Researcher: The target is pyruvoyl-dependent arginine decarboxylase.

Target sequence: MSWTTPKRAFIGAATAEGGTKLNAFDNALLKLGIGNVNLVKLSSVIPAHIEWMEKVHDVPIGMLLPTVYAHIESDEPGMTISAALGVGISKNNEGGLIYEYSGYCTKEEAEEMVRKMVEEGFRQRGWELGEFKVASAEITVKDKPAAAIAVVVMFPY

Starting minibinder: MVTVTVSRDDMKRAMALAEQQGDGLEAFDWSRLRYRDDDGRSGPLSRKLRRDLRAAVHRVYISLYRDGLDIFESLDPYDSFTFRLP

Predicted structure:
């Protein structure tokens, strides 16, 4: 089976709590509709003319799902964690770049990081930025493990 | 209010961990650091102080990236960072 260029993409972010850090991560994926799949991590390029989905639908259990993602977990009460994804699309719509970040910070700080990364990536390539998309999520740990995740999911269909 | 001083070498190690991944500072050996209070007393970091210090150190990484600074080129070899924590 050969890989095909993605046709559609989804960008989103979520937080969750769970009984362990891994459960919190899993619960955050469930909120995004991608908790019953196997994520295959992609690097940072998005193809031309991608169709952006409003949400993820009808993903088969166990599907290998190409995804750029950032995540962070913590079980330390009082710790603020965030994750963000930024997508820059070239002005002539010939493609784009995806950058991810997570850390011990606010979602505004994580968004600033990914914006700077996209700007640098475009500058290095000599591309003109046409559109910028961002998703981010923030949670402060209470009495249960917590996770923040941001994703760009790409579908060949 | 207490202070914690982090050496240049420790900051370099911390920055490298933060760059690897978002929770990378969890791997830094915080047990080597000590607080100092206004009376000159010193002691090991409590769990709360370690948490707060880790977050403060992470924000240094964010600030350096945001401002485009190379931490190794921006620091005198004998400089240290002092953090004031509640």
């Amino acid at each position: 089976m050969s890989w095909t260029t993605p046709k559609r993409a989804f960008i989103g972010a979520a937080t969750a709590e769970g009984g362990t850090k891994l459960n919190a991560f899993d619960n955050a994926l469930l909120k995004l509709g991608i908790g019953n799949v196997n994520l295959v991590k992609l690097s940072s390029v998005i193809p031309a003319h991608i169709e952006w989905m409003e949400k993820v639908h009808d993903v088969p259990i166990g599907m290998l799902l190409p995804t750029v993602y950032a995540h962070i977990e913590s079980d330390e009460p009082g710790m603020t964690i965030s994750a963000a994804l930024g997508v820059g699309i070239s002005k002539n719509n010939e493609g784009g770049l995806i950058y991810e970040y997570s850390g011990y910070c606010t979602k505004e700080e994580a968004e600033e990081m990914v914006r700077k990364m996209v700007e640098e990536g475009f500058r290095q390539r000599g591309w003109e930025l046409g559109e910028f998309k961002v998703a981010s999520a923030e949670i402060t740990v209470k009495d249960k493990p917590a996770a923040a995740i941001a994703v760009v999911v790409m579908f060949p269909y | 209010m207490v202070t914690v001083t982090v050496s240049r070498d420790d900051m370099k190690r911390a920055m490298a961990l933060a760059e690897q991944q978002g929770d990378g500072l969890e791997a830094f050996d915080w047990s080597r650091l000590r607080y100092r209070d206004d009376d000159g007393r010193s002691g090991p970091l409590s769990r709360k102080l370690r948490r707060d210090l880790r977050a403060a150190v992470h924000r240094v990484y964010i600030s350096l990236y945001r401002d485009g600074l190379d931490i190794f080129e921006s620091l005198d070899p004998y400089d240290s960072f002092t953090f004031r924590l509640p």

Modeller: All structures and binding outcomes here come from computed predictions, not measurements.

Researcher: The first round puts A55→V/H58→Q/Y65→F into the binder's second helix. How does it compare with the start?

Modeller: It ranks about the same, so the start remains the reference, the design to beat. V55 rests on target M79, which alanine only grazed. Q58 keeps histidine's hydrogen bond to target Y101 and trades contact with G103 for a bond to Y104's backbone. F65 still covers target M113 and M117 and adds K116. In the binder's loop, Q21 and G22 gain hydrogen bonds to the target backbone, yet the added contacts bring no net benefit.

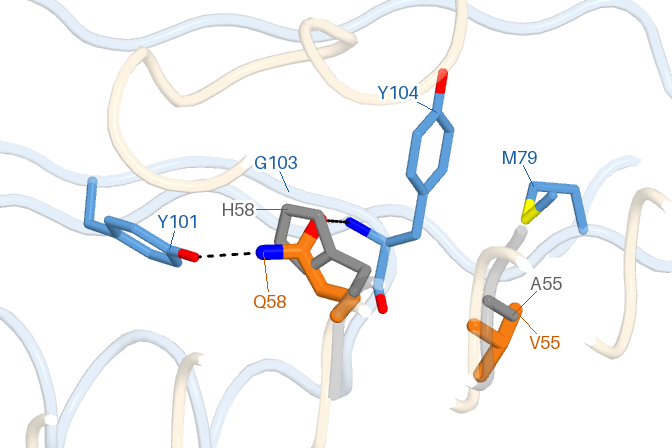
Binder H58→Q/A55→V beside target M79, Y101, G103 and Y104, with old side chains gray, new ones orange and target residues blue. The close-ups each come from a single predicted structure, whose polar contacts are dashed; a bond that most other predictions lack is treated as absent in the text.

Researcher: What about R51→D/Y65→K/R66→G, along the same helix?

Modeller: That ranks far lower, with no reliable placement on the target. In the reference, R51 hydrogen-bonds to the backbone of target P77 and lies against G78 and M79, while binder Y65 covers two methionines and R66 touches target E112. Shortening both arginines and replacing the ring with a charge may loosen both ends of the helix's contact.

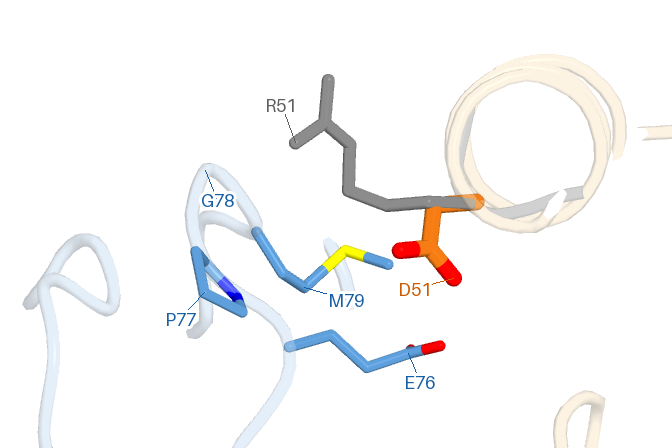
R51→D overlaid on the reference pose, near target P77, G78 and M79.

Researcher: And two tyrosines, L25→Y/R59→Y?

Modeller: Predicted affinity is much lower, and the binding pose is uncertain. Loop residue L25 only brushed target Y104, whereas helical R59 formed a salt bridge with target E109. Tyrosine cannot supply that positive charge, though extra bulk in the loop could also be responsible.

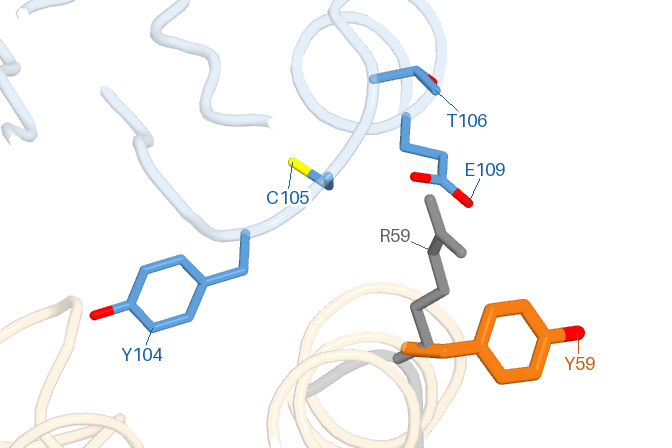
R59→Y on the reference pose, beside target Y104, C105 and E109.

Researcher: How does I62→Q/Y65→F fare?

Modeller: It ranks far lower and yields no dependable complex. I62, on the second helix, sat against target Y101, C105 and M113, a largely nonpolar patch. Since F65 was tolerated in the first round's combination, the likelier cause is glutamine's polar amide entering that patch.

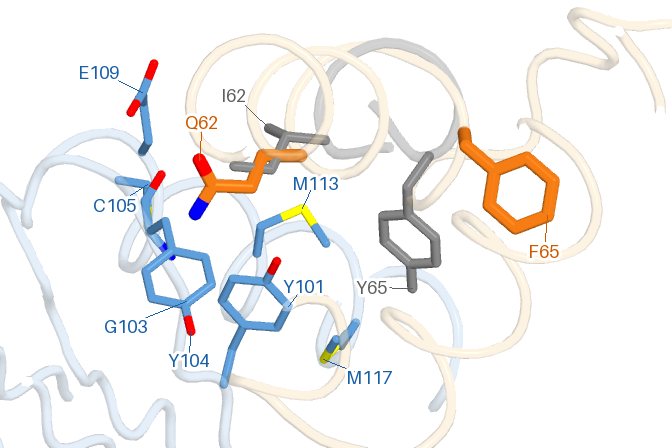
I62→Q/Y65→F on the reference pose, with target Y101, C105, M113 and M117.

Researcher: Suppose the substitutions are G22→E/I62→Q/Y78→D.

Modeller: The design again ranks far lower, its placement unresolved. The repeated Q62 fits a need for a hydrophobic side chain there. However, binder G22 lay close to target S102 and G103, where glutamate may not fit. Binder Y78, in a loop, had no consistent target contact to lose.

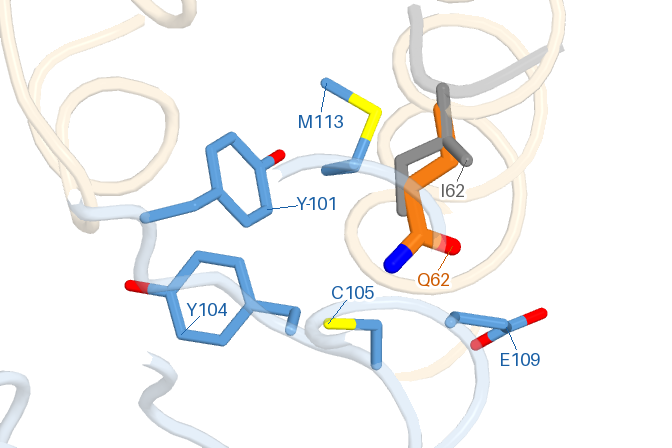
I62→Q overlaid on the reference pose, among target Y101, C105 and M113.

Researcher: What happens with D23→W/A55→D/I62→Y?

Modeller: Predicted affinity is far lower, and the new contacts cannot be trusted. Loop residue D23 leaned on target I72, and A55 sat just beside target M79 and Y104. Large rings at binder positions 23 and 62 might crowd the interface, while D55 could partly bury a charge. These effects cannot be separated.

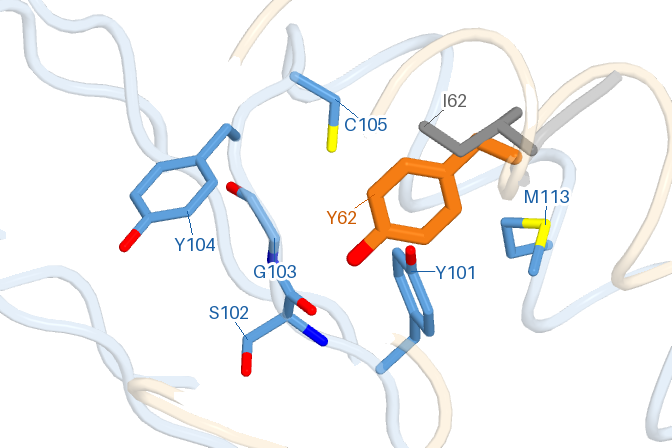
I62→Y on the reference pose, facing target Y101, C105 and M113.

Researcher: Take the helix neighbours next, H58→G/R59→H.

Modeller: They rank much lower, without a credible docking arrangement. Glycine removes the side chain that bonded to target Y101 and touched G103 and Y104, and it tends to destabilize helices. Histidine, shorter than arginine and mostly neutral, is probably a poor partner for target E109.

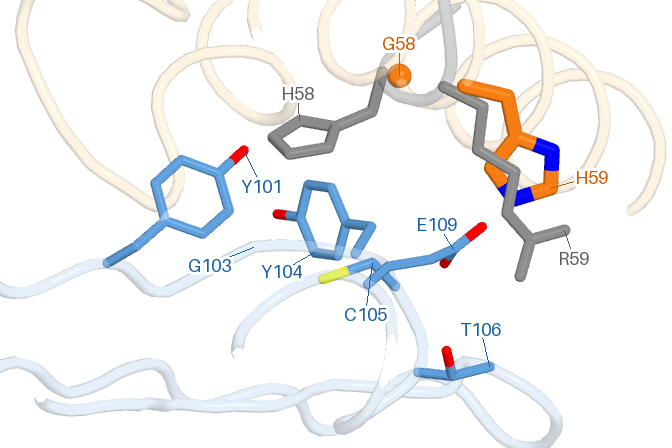
H58→G/R59→H on the reference pose, with target Y101, Y104 and E109.

Researcher: What does E26→D/H58→Q/L75→V do?

Modeller: It ranks higher, and all three substitutions enter the reference. Loop residue E26 had a salt bridge to target K21 but sat near the like charge of target E76. The shorter D26 instead lies against target Y104 and hydrogen-bonds to it. Q58 retains the bond to target Y101, and V75, like the leucine, makes no lasting contact. Binder Q21 and G22 gain bonds to the backbones of target E100 and S102, and binder D23 is no longer close to the charge of target E73. Q58 and those backbone bonds also appeared in the first round without a gain, so D26 is a plausible contributor, though it is not isolated.

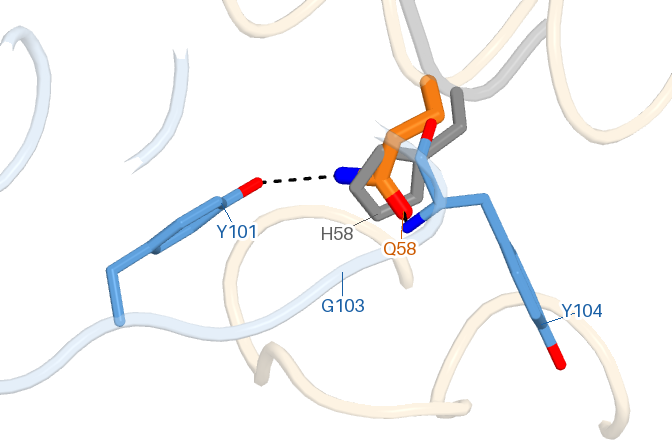
H58→Q beside target Y101, G103 and Y104.

Researcher: From that reference, what about R54→K/Y61→E?

Modeller: The pair ranks far lower, and no pose is convincing. On the second helix, R54 paired with target E76 and lay across M79 and Y104, while Y61 touched target M113. Lysine keeps the charge but lacks arginine's broad, flat tip, and glutamate puts an acid where a ring met methionine. Either could account for the drop.

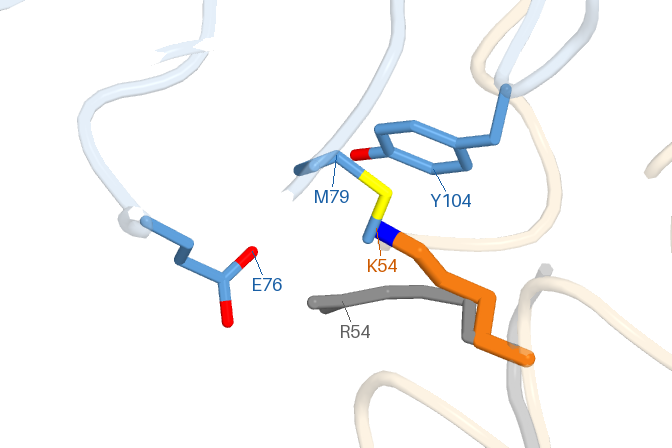
R54→K overlaid on the reference pose, near target E76, M79 and Y104.

Researcher: And D23→N/I71→V, both in binder loops?

Modeller: Predicted affinity is higher, and both are carried forward. N23 keeps aspartate's contact with target I72 and adds hydrogen bonds to target Y104 and the backbone of E73. An amide can donate hydrogen bonds as well as accept them, which probably suits this acidic neighbourhood. Binder position 71 has no steady contact before or after, so the visible gain is at 23, although V71 could act indirectly.

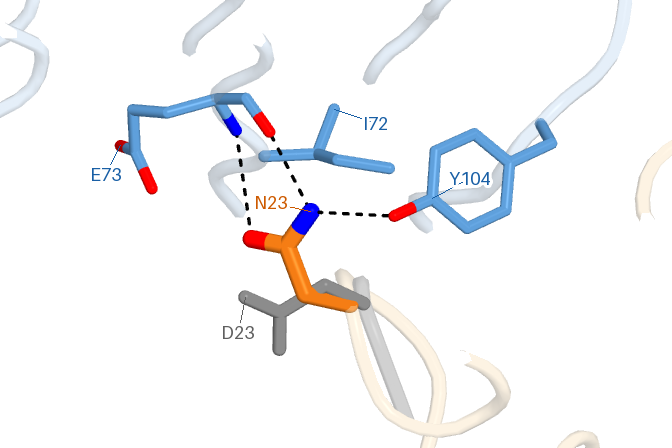
D23→N with target I72, E73 and Y104.

Researcher: How does the round with Q58→R/Y65→K turn out?

Modeller: It ranks much lower, leaving the binder's position in doubt. Q58 bonded to target Y101 and the backbone of Y104. Y65 covered target M113, K116 and M117, and in this reference also bonded to E120. Arginine may be too long for the first site, and lysine lacks the aromatic face that seems to suit the second.

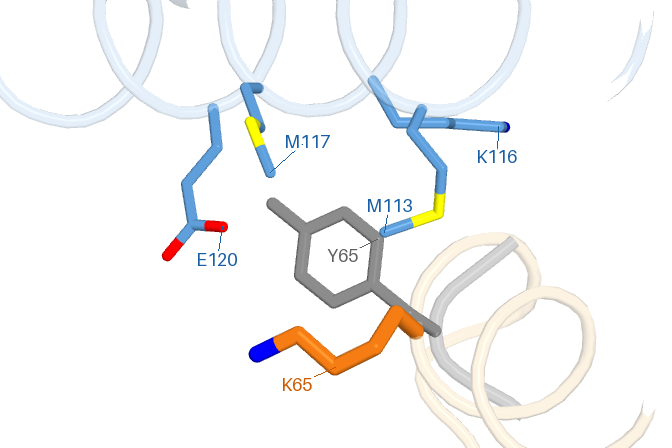
Y65→K on the reference pose, beside target M113, K116, M117 and E120.

Researcher: What comes of Q21→S/D26→E in the binder's loop?

Modeller: That ranks lower. Serine loses glutamine's bond to the backbone of target E100 and its contact with Y101. E26 regains the salt bridge to target K21 but gives up Y104, and binder G22 loses both bonds to target S102. New packing by binder L25, Q58 and Y61 apparently fails to compensate, which suggests that the loop's hydrogen bonds matter more than this salt bridge.

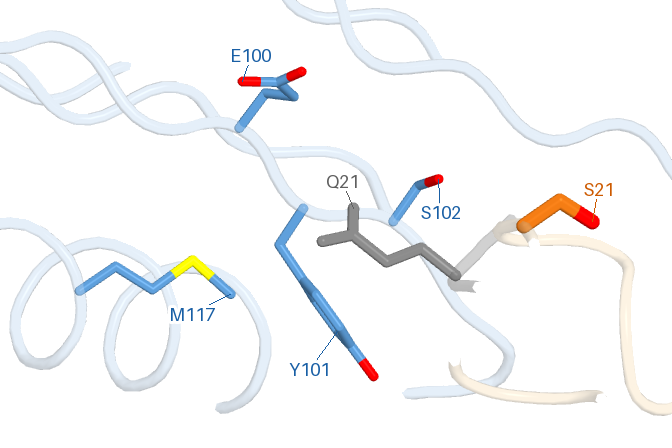
Q21→S near target E100, Y101 and S102.

Researcher: Back on the second helix, what about R54→H/I62→T?

Modeller: Expected affinity is far lower, with no well-defined complex. Histidine is unlikely to preserve R54's salt bridge with target E76. Threonine is branched like isoleucine but smaller and more polar, so it may fit poorly against target Y101, C105, E109 and M113.

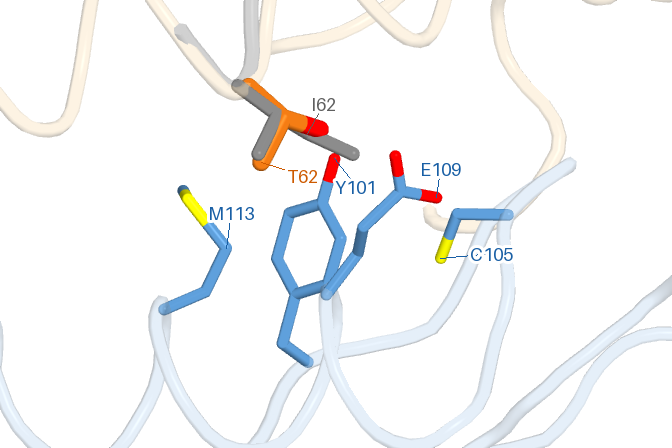
I62→T on the reference pose, among target Y101, C105, E109 and M113.

Researcher: And R51→Q/I62→E?

Modeller: This also ranks far lower and cannot be placed reliably. Glutamine may fall short of the target P77 backbone that arginine reached. E62 would bring a negative charge into the nonpolar patch beside target E109, where both loss of water and repulsion could be costly.

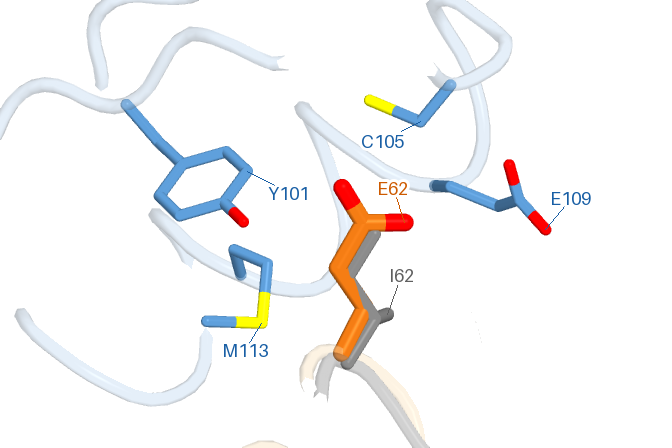
I62→E overlaid on the reference pose, facing target C105, E109 and M113.

Researcher: Where does G22→E/Y65→F land?

Modeller: It ranks far below the reference, with its geometry uncertain. G22 made backbone hydrogen bonds with target S102, a close approach that a side chain could obstruct. F65 lacks the hydroxyl for bonding to target E120. Its tolerance in the first round points toward E22 as the problem, but the starting design had no E120 bond to lose.

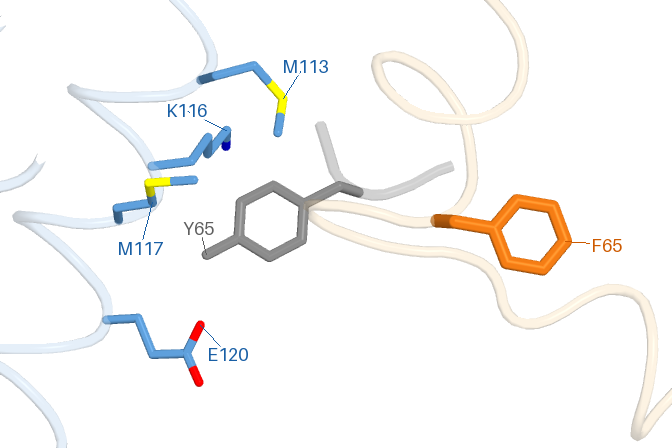
Y65→F on the reference pose, with target M113, M117 and E120.

Researcher: What is the result of Q58→F/R66→K?

Modeller: Modelled affinity is much lower, and the pose is unreliable. Phenylalanine cannot reproduce glutamine's hydrogen bonds to target Y101 and Y104. Lysine for the arginine touching target E112 looks milder, but it is not tested alone.

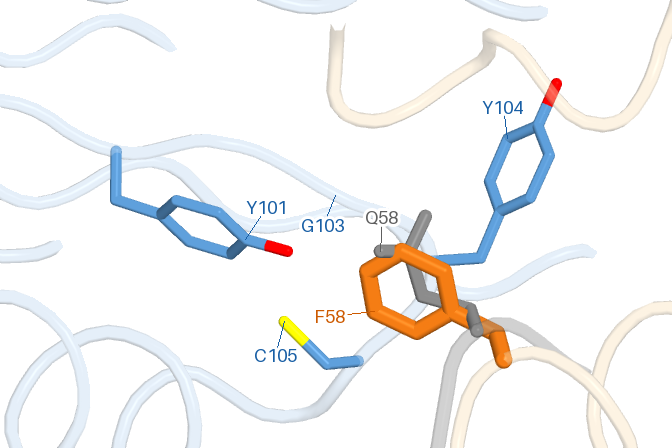
Q58→F beside target Y101, G103, Y104 and C105.

Researcher: Consider D26→E/R59→G/I62→S.

Modeller: The combination ranks far lower and gives no trustworthy arrangement. It alters the loop's partner for target Y104, removes the salt bridge to target E109 and leaves a small polar residue facing target M113. Several anchors are probably weakened together.

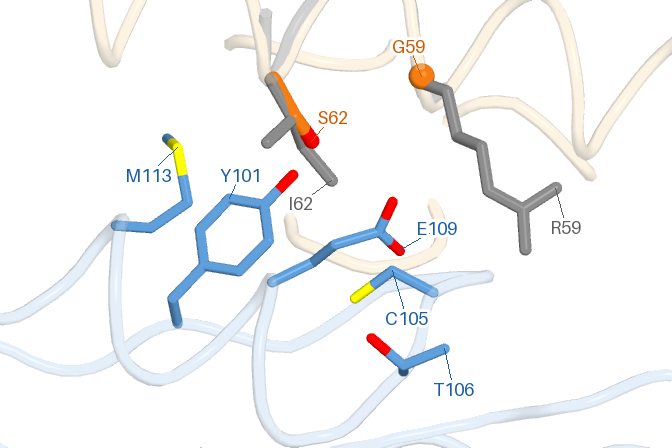
R59→G/I62→S on the reference pose, near target Y101, C105, E109 and M113.

Researcher: How about Q21→G/K48→E?

Modeller: It ranks higher and becomes the reference. G21 gives up the bond to target E100 and only skims Y101 and S102. Meanwhile, the backbone of binder A18, in the first helix, gains a bond to target Y101, and binder L25 and Q58 settle against target Y104 and G103, respectively. Glycine may allow a loop shape that glutamine and serine disfavor. Glutamine is evidently dispensable here, so the earlier Q21→S/D26→E loss may owe more to E26. Position 48, on the second helix, makes no regular target contact as either residue, so contacts do not explain any part it plays.

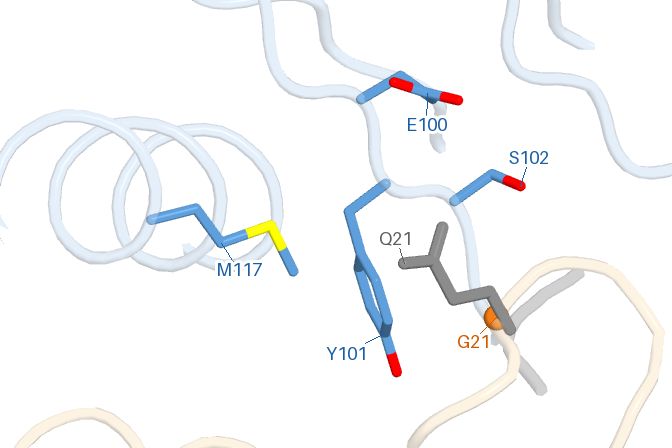
Q21→G near target E100, Y101 and S102.

Researcher: Which design is best overall?

Modeller: The one carrying Q21→G/D23→N/E26→D/K48→E/H58→Q/I71→V/L75→V. It ranks far higher than the start, and its interface is predicted with confidence.

Final sequence: MVTVTVSRDDMKRAMALAEQGGNGLDAFDWSRLRYRDDDGRSGPLSRELRRDLRAAVQRVYISLYRDGLDVFESVDPYDSFTFRLP

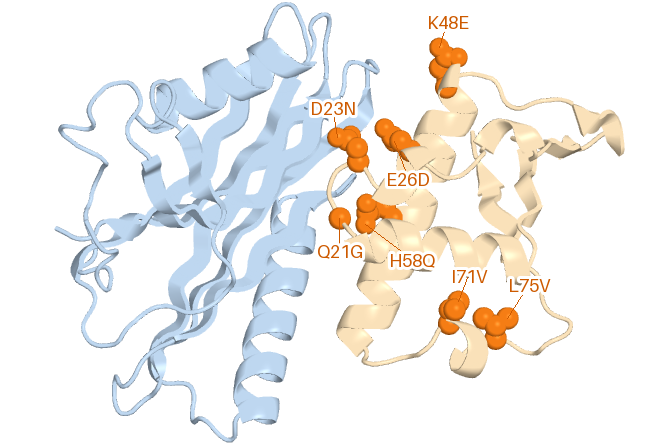
The whole final complex, with the target pale blue, the binder pale orange and side chains that differ from the start as orange spheres.

Researcher: What does this target want from a binder?

Modeller: The predictions favor a helix and a loop meeting around target Y101 to Y104, although each position's preference is inferred from combined substitutions. On the helix, they favor hydrophobic I62 against target C105 and M113, aromatic rings at binder 61 and 65 over the target's methionines, and a moderately sized hydrogen-bonding residue at 58, glutamine or histidine. Binder arginines flank this core: R51 reaches the backbone of target P77, R54 pairs with target E76, R59 with target E109, and R66 touches target E112.

In the binder's loop, they favor glycines at 21 and 22, with G22 bonding to target S102, and short polar side chains, N23 and D26, bonding to target Y104. The changes to avoid are those found in lower-ranking designs: polar or bulky replacements at binder 62, glycine or large residues at 58, charges in place of the helix's rings, loss of the arginines, and glutamate at 22 or 26.